Side-chain replacements in a minibinder against a CS domain protein

The starting design was a 75-residue minibinder with three helices and a short strand, and its target was a CS domain-containing protein from Euthyneura. Every structure and binding outcome described here was computed, and none was measured.

Target sequence: MAEAAVEPDYAADERAKEGYVRLRVKIGGLKVKSPGIFNRILHKHPHPEGKNAEIEVPTFHDKGFELNVRGGTAGEMKGAHYSFKILQLPFDIEADDCYITAEDGWINMFLKKTDVNQSWEKHIRDNALETASMD

Starting binder sequence: SKLTPEELEDNVEFALEFLALEPGAAREVEVEMARAIASGKAKPPKSPKERERLQYQTLEGLGVFPHRLRRRRRQ

Backbone model:
């Protein structure tokens, strides 16, 4: 726990994939290898290009998640740490069906809604995905 | 509606960055802006800043919500 983490900027929508909330998380300097067609279909964990970064496997549970991306030994992200976590989401997700994809500069996080008919629009519009009390 | 002017400007800036990397969303925003101006729901922007603000508002109207987080600046 030597370096302070930075919370990344993000955009949220419910239109990118039916039944999911997508969180498009800005990770400045991230470079990733293009996945093959099978890796995209199977939602396999993305790989940074060379030693640019380390994308930790995210944790998902029914009411939250944690994503950590660290700069690698080379490249634009050296020394960086991005941490994006929600302790208490406003509605449940199916942890086993959640996943991430990556592209240069971004992590896309796909949260499978337990209730696919429940709109999260009010919460994502208001930047209110975190419902846990912080103080 | 609850954003300070600084937070709003930060979200506008991030929205433009998002649109630069999402050409499908950018196209939709342009179409919806044109429709809003033509129908009278929005005034034609008089400056680049007004246009950027309208792009941001239009993006939110399409259900995409950019958020710039500034928690590390609060002490």
């Amino acid at each position: 726990m030597a370096e302070a983490a930075v919370e990344p900027d993000y955009a949220a929508d419910e239109r990118a994939k039916e039944g999911y909330v997508r969180l498009r998380v800005k990770i400045g300097g991230l470079k990733v290898k293009s996945p093959g067609i099978f890796n995209r279909i199977l939602h396999k964990h993305p790989h940074p290009e060379g030693k640019n970064a380390e994308i930790e496997v995210p944790t998902f549970h029914d009411k939250g998640f944690e994503l950590n991306v660290r700069g690698g030994t080379a490249g634009e992200m050296k020394g960086a740490h991005y941490s994006f976590k929600i302790l208490q989401l406003p509605f449940d997700i199916e942890a086993d069906d959640c996943y991430i994809t990556a592209e240069d500069g971004w992590i896309n996080m796909f949260l499978k809604k337990t209730d696919v008919n429940q709109s999260w629009e009010k919460h994502i519009r208001d930047n209110a995905l975190e419902t846990a009390s912080m103080d | 509606s609850k954003l300070t002017p600084e937070e709003l400007e930060d979200n506008v800036e991030f929205a433009l960055e998002f649109l630069a990397l999402e050409p499908g969303a950018a196209r939709e925003v342009e179409v919806e802006m044109a429709r809003a101006i033509a129908s009278g729901k929005a005034k034609p922007p008089k400056s680049p800043k007004e246009r950027e603000r309208l792009q941001y508002q239009t993006l939110e109207g399409l259900g995409v919500f950019p958020h710039r987080l500034r928690r590390r600046r609060r002490q």

The binder's strand lay alongside a target strand, with binder Phe65 and His67 forming backbone hydrogen bonds to target Ala12 and Tyr10. Their side chains reached the target region from Glu121 to Asn127. Flanking the strand, binder Val64 rested against target Asp13 and Arg15, while binder Arg68 and Leu69 met the target stretch from Glu7 to Tyr10.

On the binder's first helix, Phe14, Glu17, Phe18 and Leu21 covered a surface that included target Ala11, Arg24, Lys26 and Trp106. Salt bridges joined binder Glu17 to target Lys26, binder Glu22 to target Arg22 and Arg24, and binder Glu28 to target Arg15. A script chose the replacements, and each trial was compared with the parent, meaning the best design up to that point.

1. R71F was predicted to be tolerated, with no gain, so the parent stayed. Binder Arg71, in the loop after the strand, only grazed target Glu7, and phenylalanine found no lasting partner. There was apparently little to lose by removing this charge.

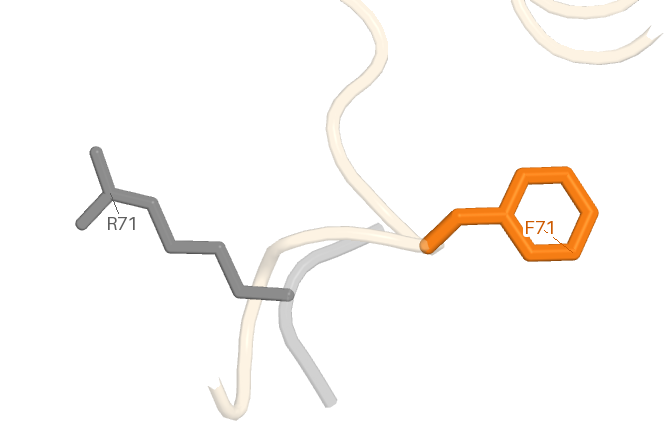
R71F, with the old binder laid onto the new pose, the old side chain gray and the new one orange; target residues, blue in close-ups, are too distant to be drawn. Here and below, any dashes link polar atoms that lie close in one sampled model; the text goes by what most predictions agree on, which may be fewer bonds.

2. R71L also left predicted affinity about the same and was not kept. Leucine gave up the faint contact with target Glu7 and made no steady one of its own. Hydrophobic side chains generally help when they can be buried, and this position seemed to offer no such surface.

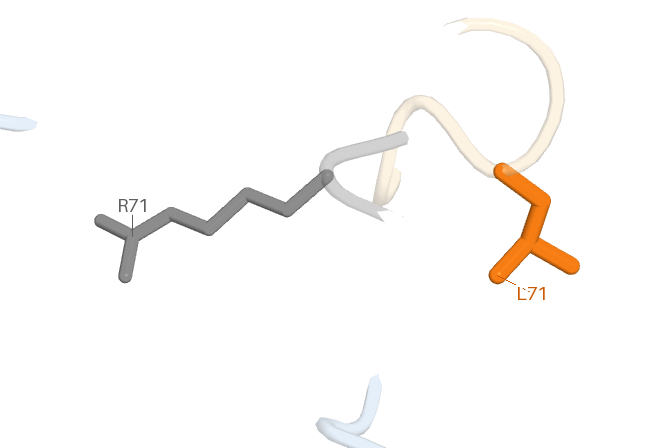
R71L, with the old binder laid onto the new pose and no target residue near enough to draw.

3. F65Y was neutral in the calculation, and phenylalanine stayed. On the binder's strand, tyrosine preserved the backbone pairing with target Ala12 and the packing against Glu121, Ile124 and Arg125. It added a hydrogen bond to target Glu121, which may only have repaid the cost of taking polar groups out of water.

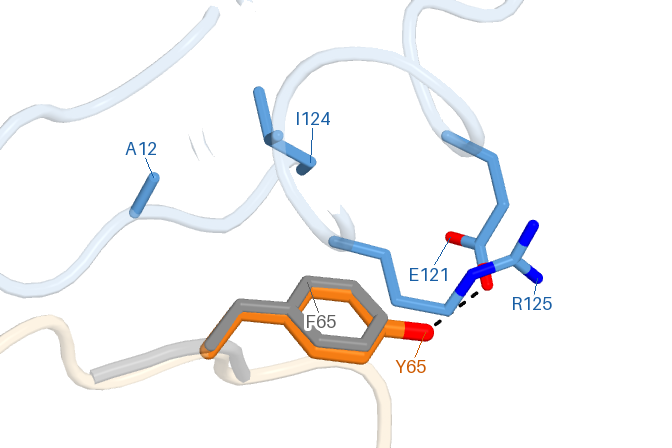
F65Y with target Ala12, Glu121, Ile124 and Arg125.

4. P66W was predicted to be severely damaging and was dropped. Binder Pro66 sat between the strand's backbone-pairing residues, in light contact with target Tyr10 and Ala11. With tryptophan there, the binder could not be placed reliably, so the new contacts are unknown. Proline may have set the strand's shape, or the large indole may not have fitted.

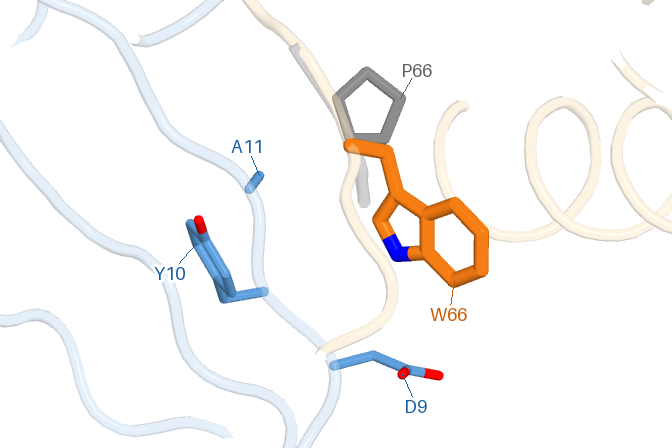
P66W with target Asp9, Tyr10 and Ala11.

5. E17D and L62W together were strongly disfavored, leaving the parent unchanged. Binder Glu17, on the first helix, had formed a salt bridge with target Lys26, and the backbone of binder Leu62, on the third, had hydrogen-bonded to target Arg15. The variant gave no trustworthy arrangement of the complex. The shorter acid, the bulkier aromatic or both could have been responsible.

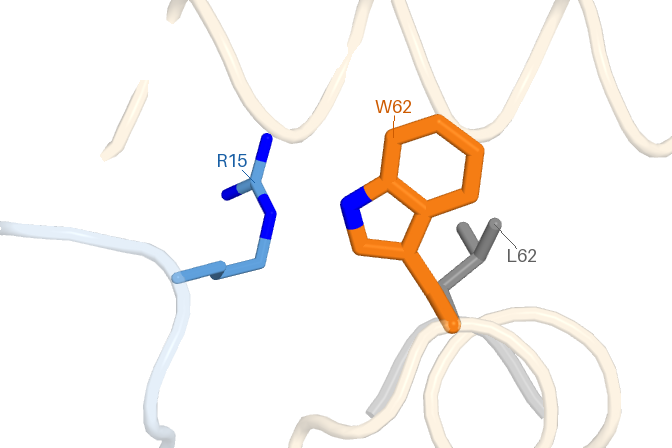
L62W with target Arg15.

6. H67W and R70D together increased predicted affinity, and this variant became the parent. On the binder's strand, Trp67 kept histidine's hydrogen bonds to the backbones of target Tyr10 and Ile124 and its packing against Tyr10 and Asn127, while the larger ring also reached Arg125 and Asp126. In the following binder loop, Arg70 had lacked a steady partner, whereas Asp70 touched target Val6 and made a backbone hydrogen bond to target Asp9. Both replacements added contacts, so neither could be credited alone.

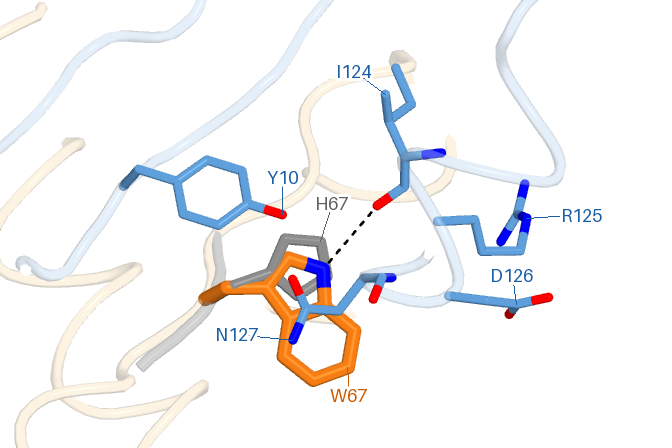
H67W with target Tyr10, Ile124, Arg125, Asp126 and Asn127.

7. E22D was tolerated in the prediction but not carried forward. In the loop after the binder's first helix, Glu22 had bridged to target Arg22 and Arg24, while the shorter aspartate paired only with Arg24. Other contacts shifted too: binder Phe18 gained target Trp106, and binder Val64 lost target Arg15. An acid near Arg24 seemed sufficient.

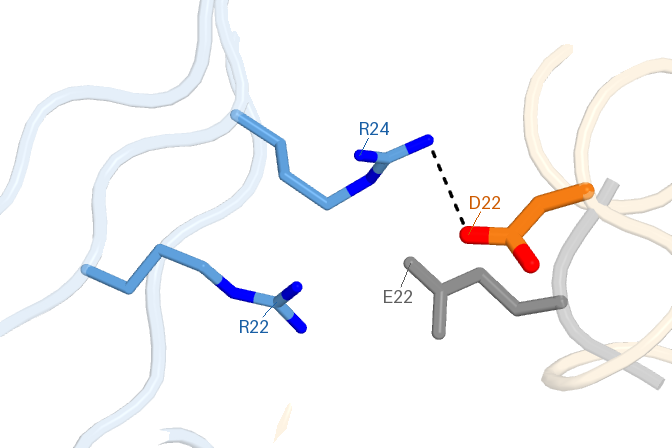
E22D with target Arg22 and Arg24.

8. E60R was favored by the calculation and joined the parent. Binder Glu60, on the third helix, had only brushed target Arg125, whereas arginine donated a hydrogen bond to that residue's backbone. Two arginines might seem a poor match, but a long side chain can reach a carbonyl oxygen whatever residue carries it. That bond plausibly explained the gain.

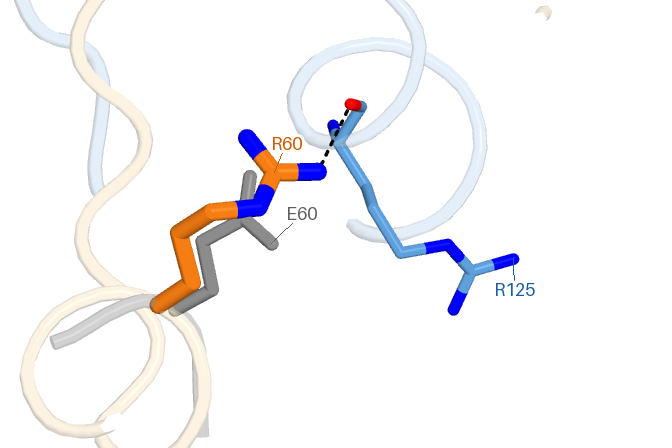
E60R with target Arg125.

9. L21N was predicted to be advantageous and was carried forward. Leu21, at the end of the binder's first helix, had leaned against target Trp106. Asparagine held that contact and added a backbone hydrogen bond to target Arg24, although binder Glu22 stopped packing against Arg24. The smaller, polar residue may have let the helix end settle into a better bonding position.

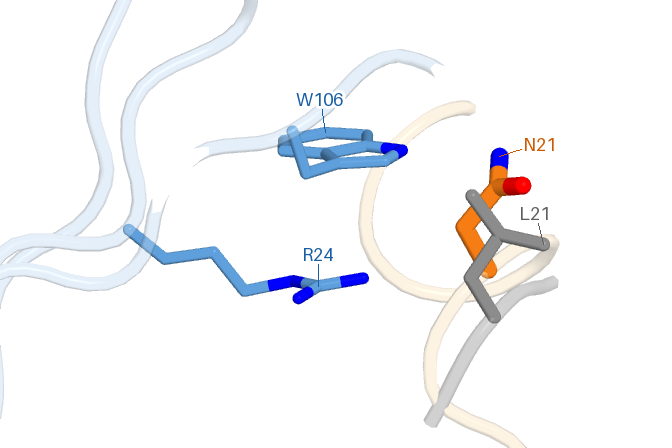
L21N with target Arg24 and Trp106.

10. F65Y, tried on the updated parent, again made no appreciable difference to predicted affinity and was not kept. Tyrosine reproduced phenylalanine's contacts and once more hydrogen-bonded to target Glu121. The ring they share appeared to matter more than the hydroxyl.

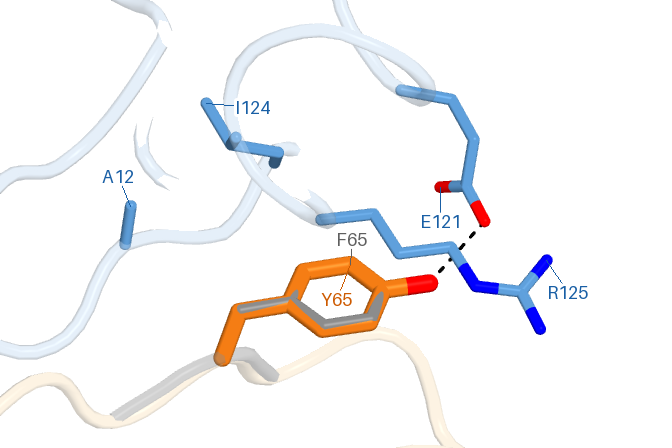
F65Y beside target Ala12, Glu121, Ile124 and Arg125.

11. F65H with W67R sharply decreased predicted affinity, and both were discarded. The strand's backbone pairing survived, but side-chain packing thinned. Binder His65 hydrogen-bonded to target Glu121 instead of packing against it. Binder Arg67 still touched target Asn127, but lost tryptophan's packing against Tyr10, Arg125 and Asp126 and its bond to Ile124. Backbone pairing alone was probably insufficient, though the loss could not be divided between the replacements.

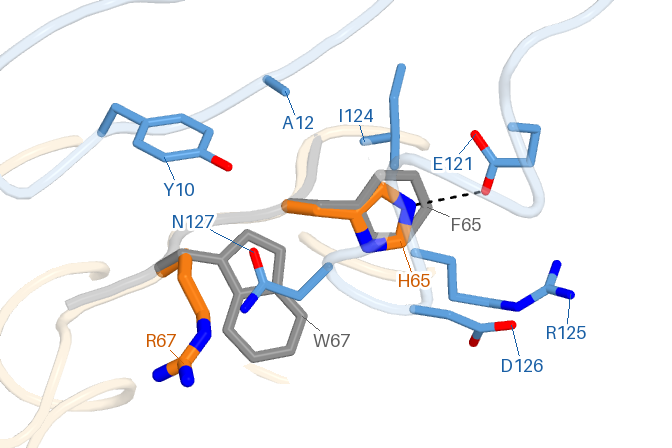
F65H and W67R with target Tyr10, Ala12, Glu121 and Ile124 through Asn127.

12. L69R came out level with the parent in the calculation and was not adopted. In the loop after the binder's strand, arginine retained leucine's contacts and added a salt bridge to target Glu7, a hydrogen bond to the Pro8 backbone and packing against Phe84. Meanwhile, target Asp9 switched its salt bridge from binder Arg68 to Arg73 and lay close to the like-charged binder Glu17. These shifts may have offset the additions.

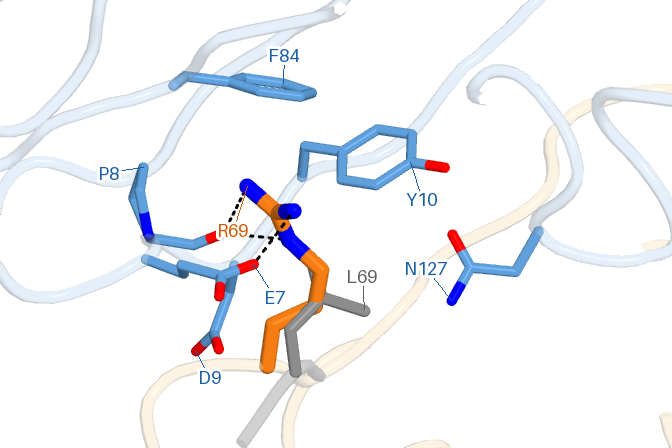
L69R with target Glu7, Pro8, Asp9, Tyr10, Phe84 and Asn127.

13. W67H, a return to the starting residue, was predicted to be tolerated, and the parent kept tryptophan. Histidine held on to target Tyr10, Ile124 and Asn127 but gave up Arg125 and Asp126. Binder Arg60 also lost its bond to target Arg125 and sat near that residue's positive charge. The contacts do not explain why this cost so little, and the result cautions against crediting tryptophan alone for trial 6.

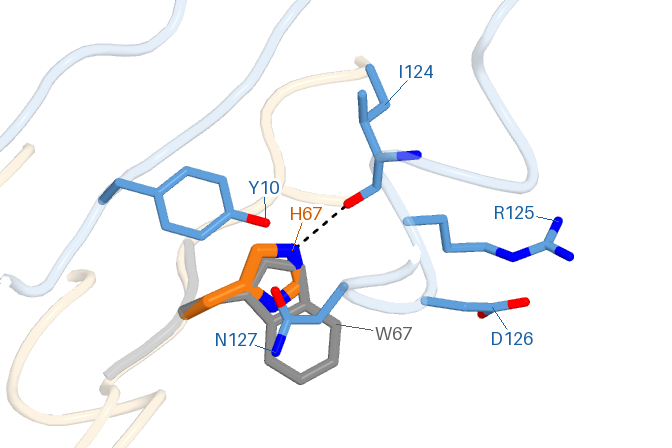
W67H with target Tyr10, Ile124, Arg125, Asp126 and Asn127.

14. V64E was heavily disfavored by the calculation and was rejected. Binder Val64, just before the strand, had nestled against target Asp13 and Arg15, and no dependable binding geometry emerged with glutamate. Although Arg15 might look like a partner for an acid, repulsion from Asp13 or the cost of burying a charge could have outweighed that attraction.

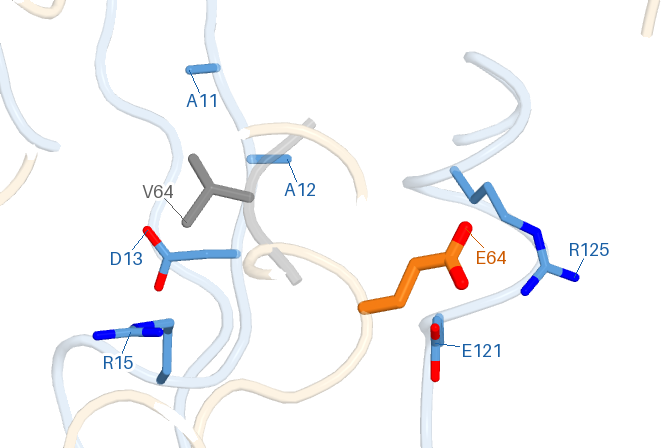
V64E, laid onto the earlier design's pose, with target Ala11, Ala12, Asp13, Arg15, Glu121 and Arg125.

15. F65R lowered predicted affinity, so phenylalanine remained. Arginine kept the pairing with target Ala12 and added a hydrogen bond to the Arg125 backbone, but no longer lay against Glu121. Nearby, binder Trp67 lost its contacts with target Ile124, Arg125 and Asp126. A six-membered aromatic ring at position 65 probably fitted this target helix better and helped to seat its neighbor.

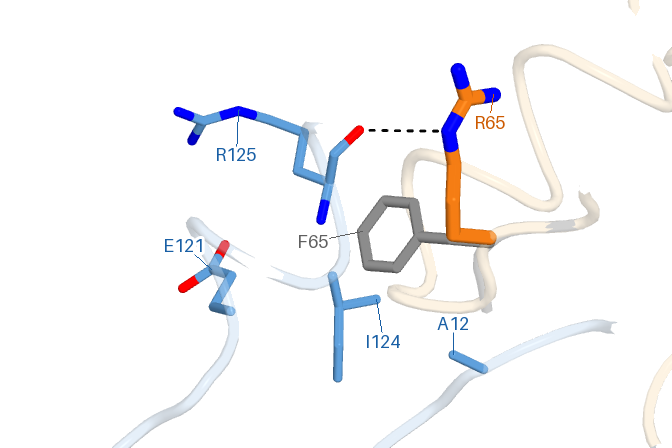
F65R with target Ala12, Glu121, Ile124 and Arg125.

16. E17F left predicted affinity essentially unchanged and was not retained. On the binder's first helix, phenylalanine gave up the salt bridge to target Lys26 but still lay along that side chain, and it also reached target Trp106. New nonpolar contact may have compensated for the lost charge pair.

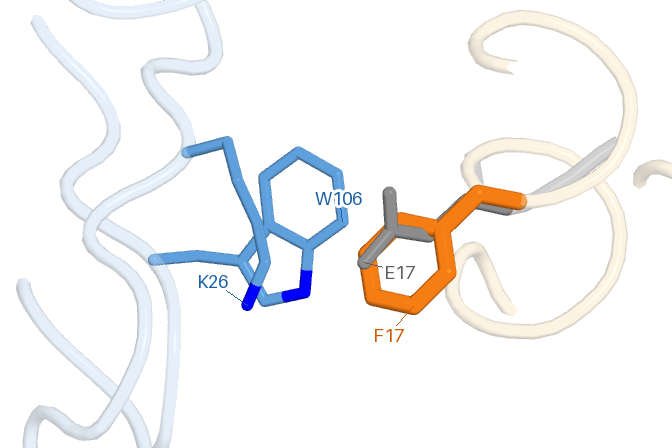
E17F with target Lys26 and Trp106.

17. E28Y was predicted to be damaging and was set aside. Glu28, on the binder's second helix, had formed a salt bridge with target Arg15. Tyrosine made no persistent contact, and binder Val64 lost its hold on Arg15 as well. The acid may have both attracted that arginine and positioned it against the valine.

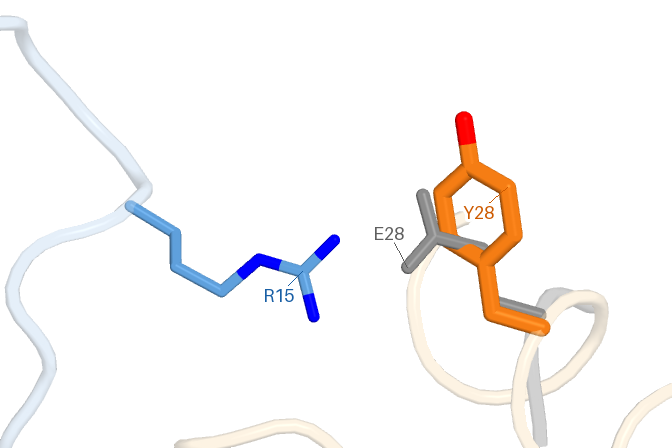
E28Y with target Arg15.

18. E22L was disfavored by the calculation, and the parent stood. Leucine in this binder loop touched target Arg24 but could not form glutamate's salt bridges with target Arg22 and Arg24. A new contact between binder Phe18 and target Trp106 did not make up the difference. Since aspartate had been tolerated, the missing negative charge was the likely cause.

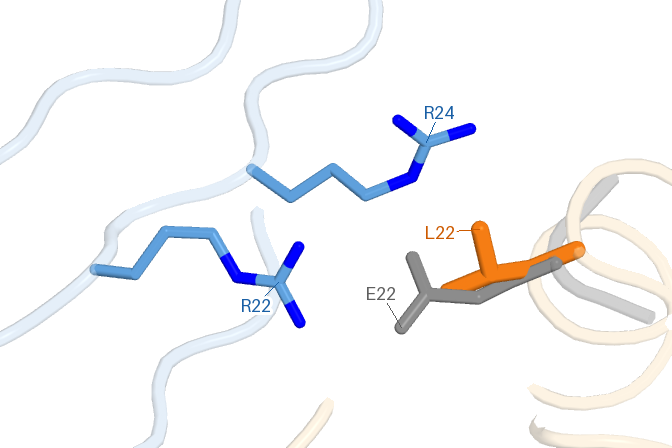
E22L with target Arg22 and Arg24.

The best design overall was the parent established in trial 9, carrying L21N, E60R, H67W and R70D. The calculation favored it over the start by a large margin and modelled its interface with confidence. In that model, binder Asp70 was no longer among the steady contacts, and binder Arg72 lay against target Val6.

Final binder sequence: SKLTPEELEDNVEFALEFLANEPGAAREVEVEMARAIASGKAKPPKSPKERERLQYQTLRGLGVFPWRLDRRRRQ

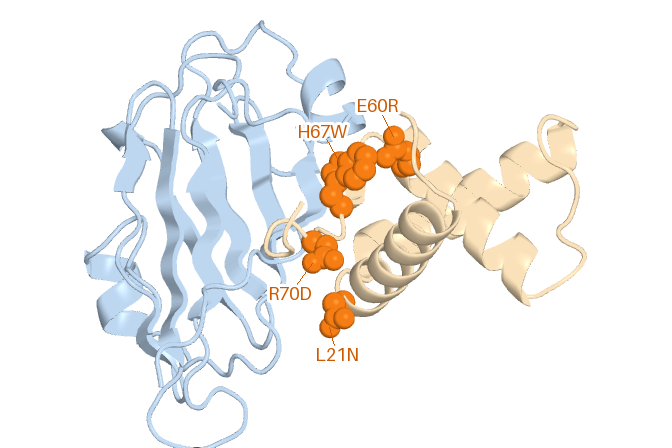
The final complex, with the target pale blue, the binder pale orange and the side chains that differ from the start as orange spheres.

Against this target, the predictions favored a binder strand paired with target Tyr10 and Ala12, with rings facing the region from Glu121 to Asn127: phenylalanine or tyrosine at binder position 65, and tryptophan or histidine at 67. They also favored an acid at binder position 22 for target Arg24, glutamate at 28 for target Arg15, asparagine at 21 beside target Trp106, and arginine at 60 within reach of the target's Arg125 backbone. Binder Phe14, Phe18 and Arg68 sat in the interface too, but were never varied.

Binder positions 17, 69 and 71 accepted quite different side chains without predicted benefit. The calculations argued against tryptophan in place of binder Pro66, glutamate in place of Val64, arginine in place of Phe65, and uncharged replacements such as leucine at 22 or tyrosine at 28. They also strongly disfavored combining E17D with L62W, or F65H with W67R.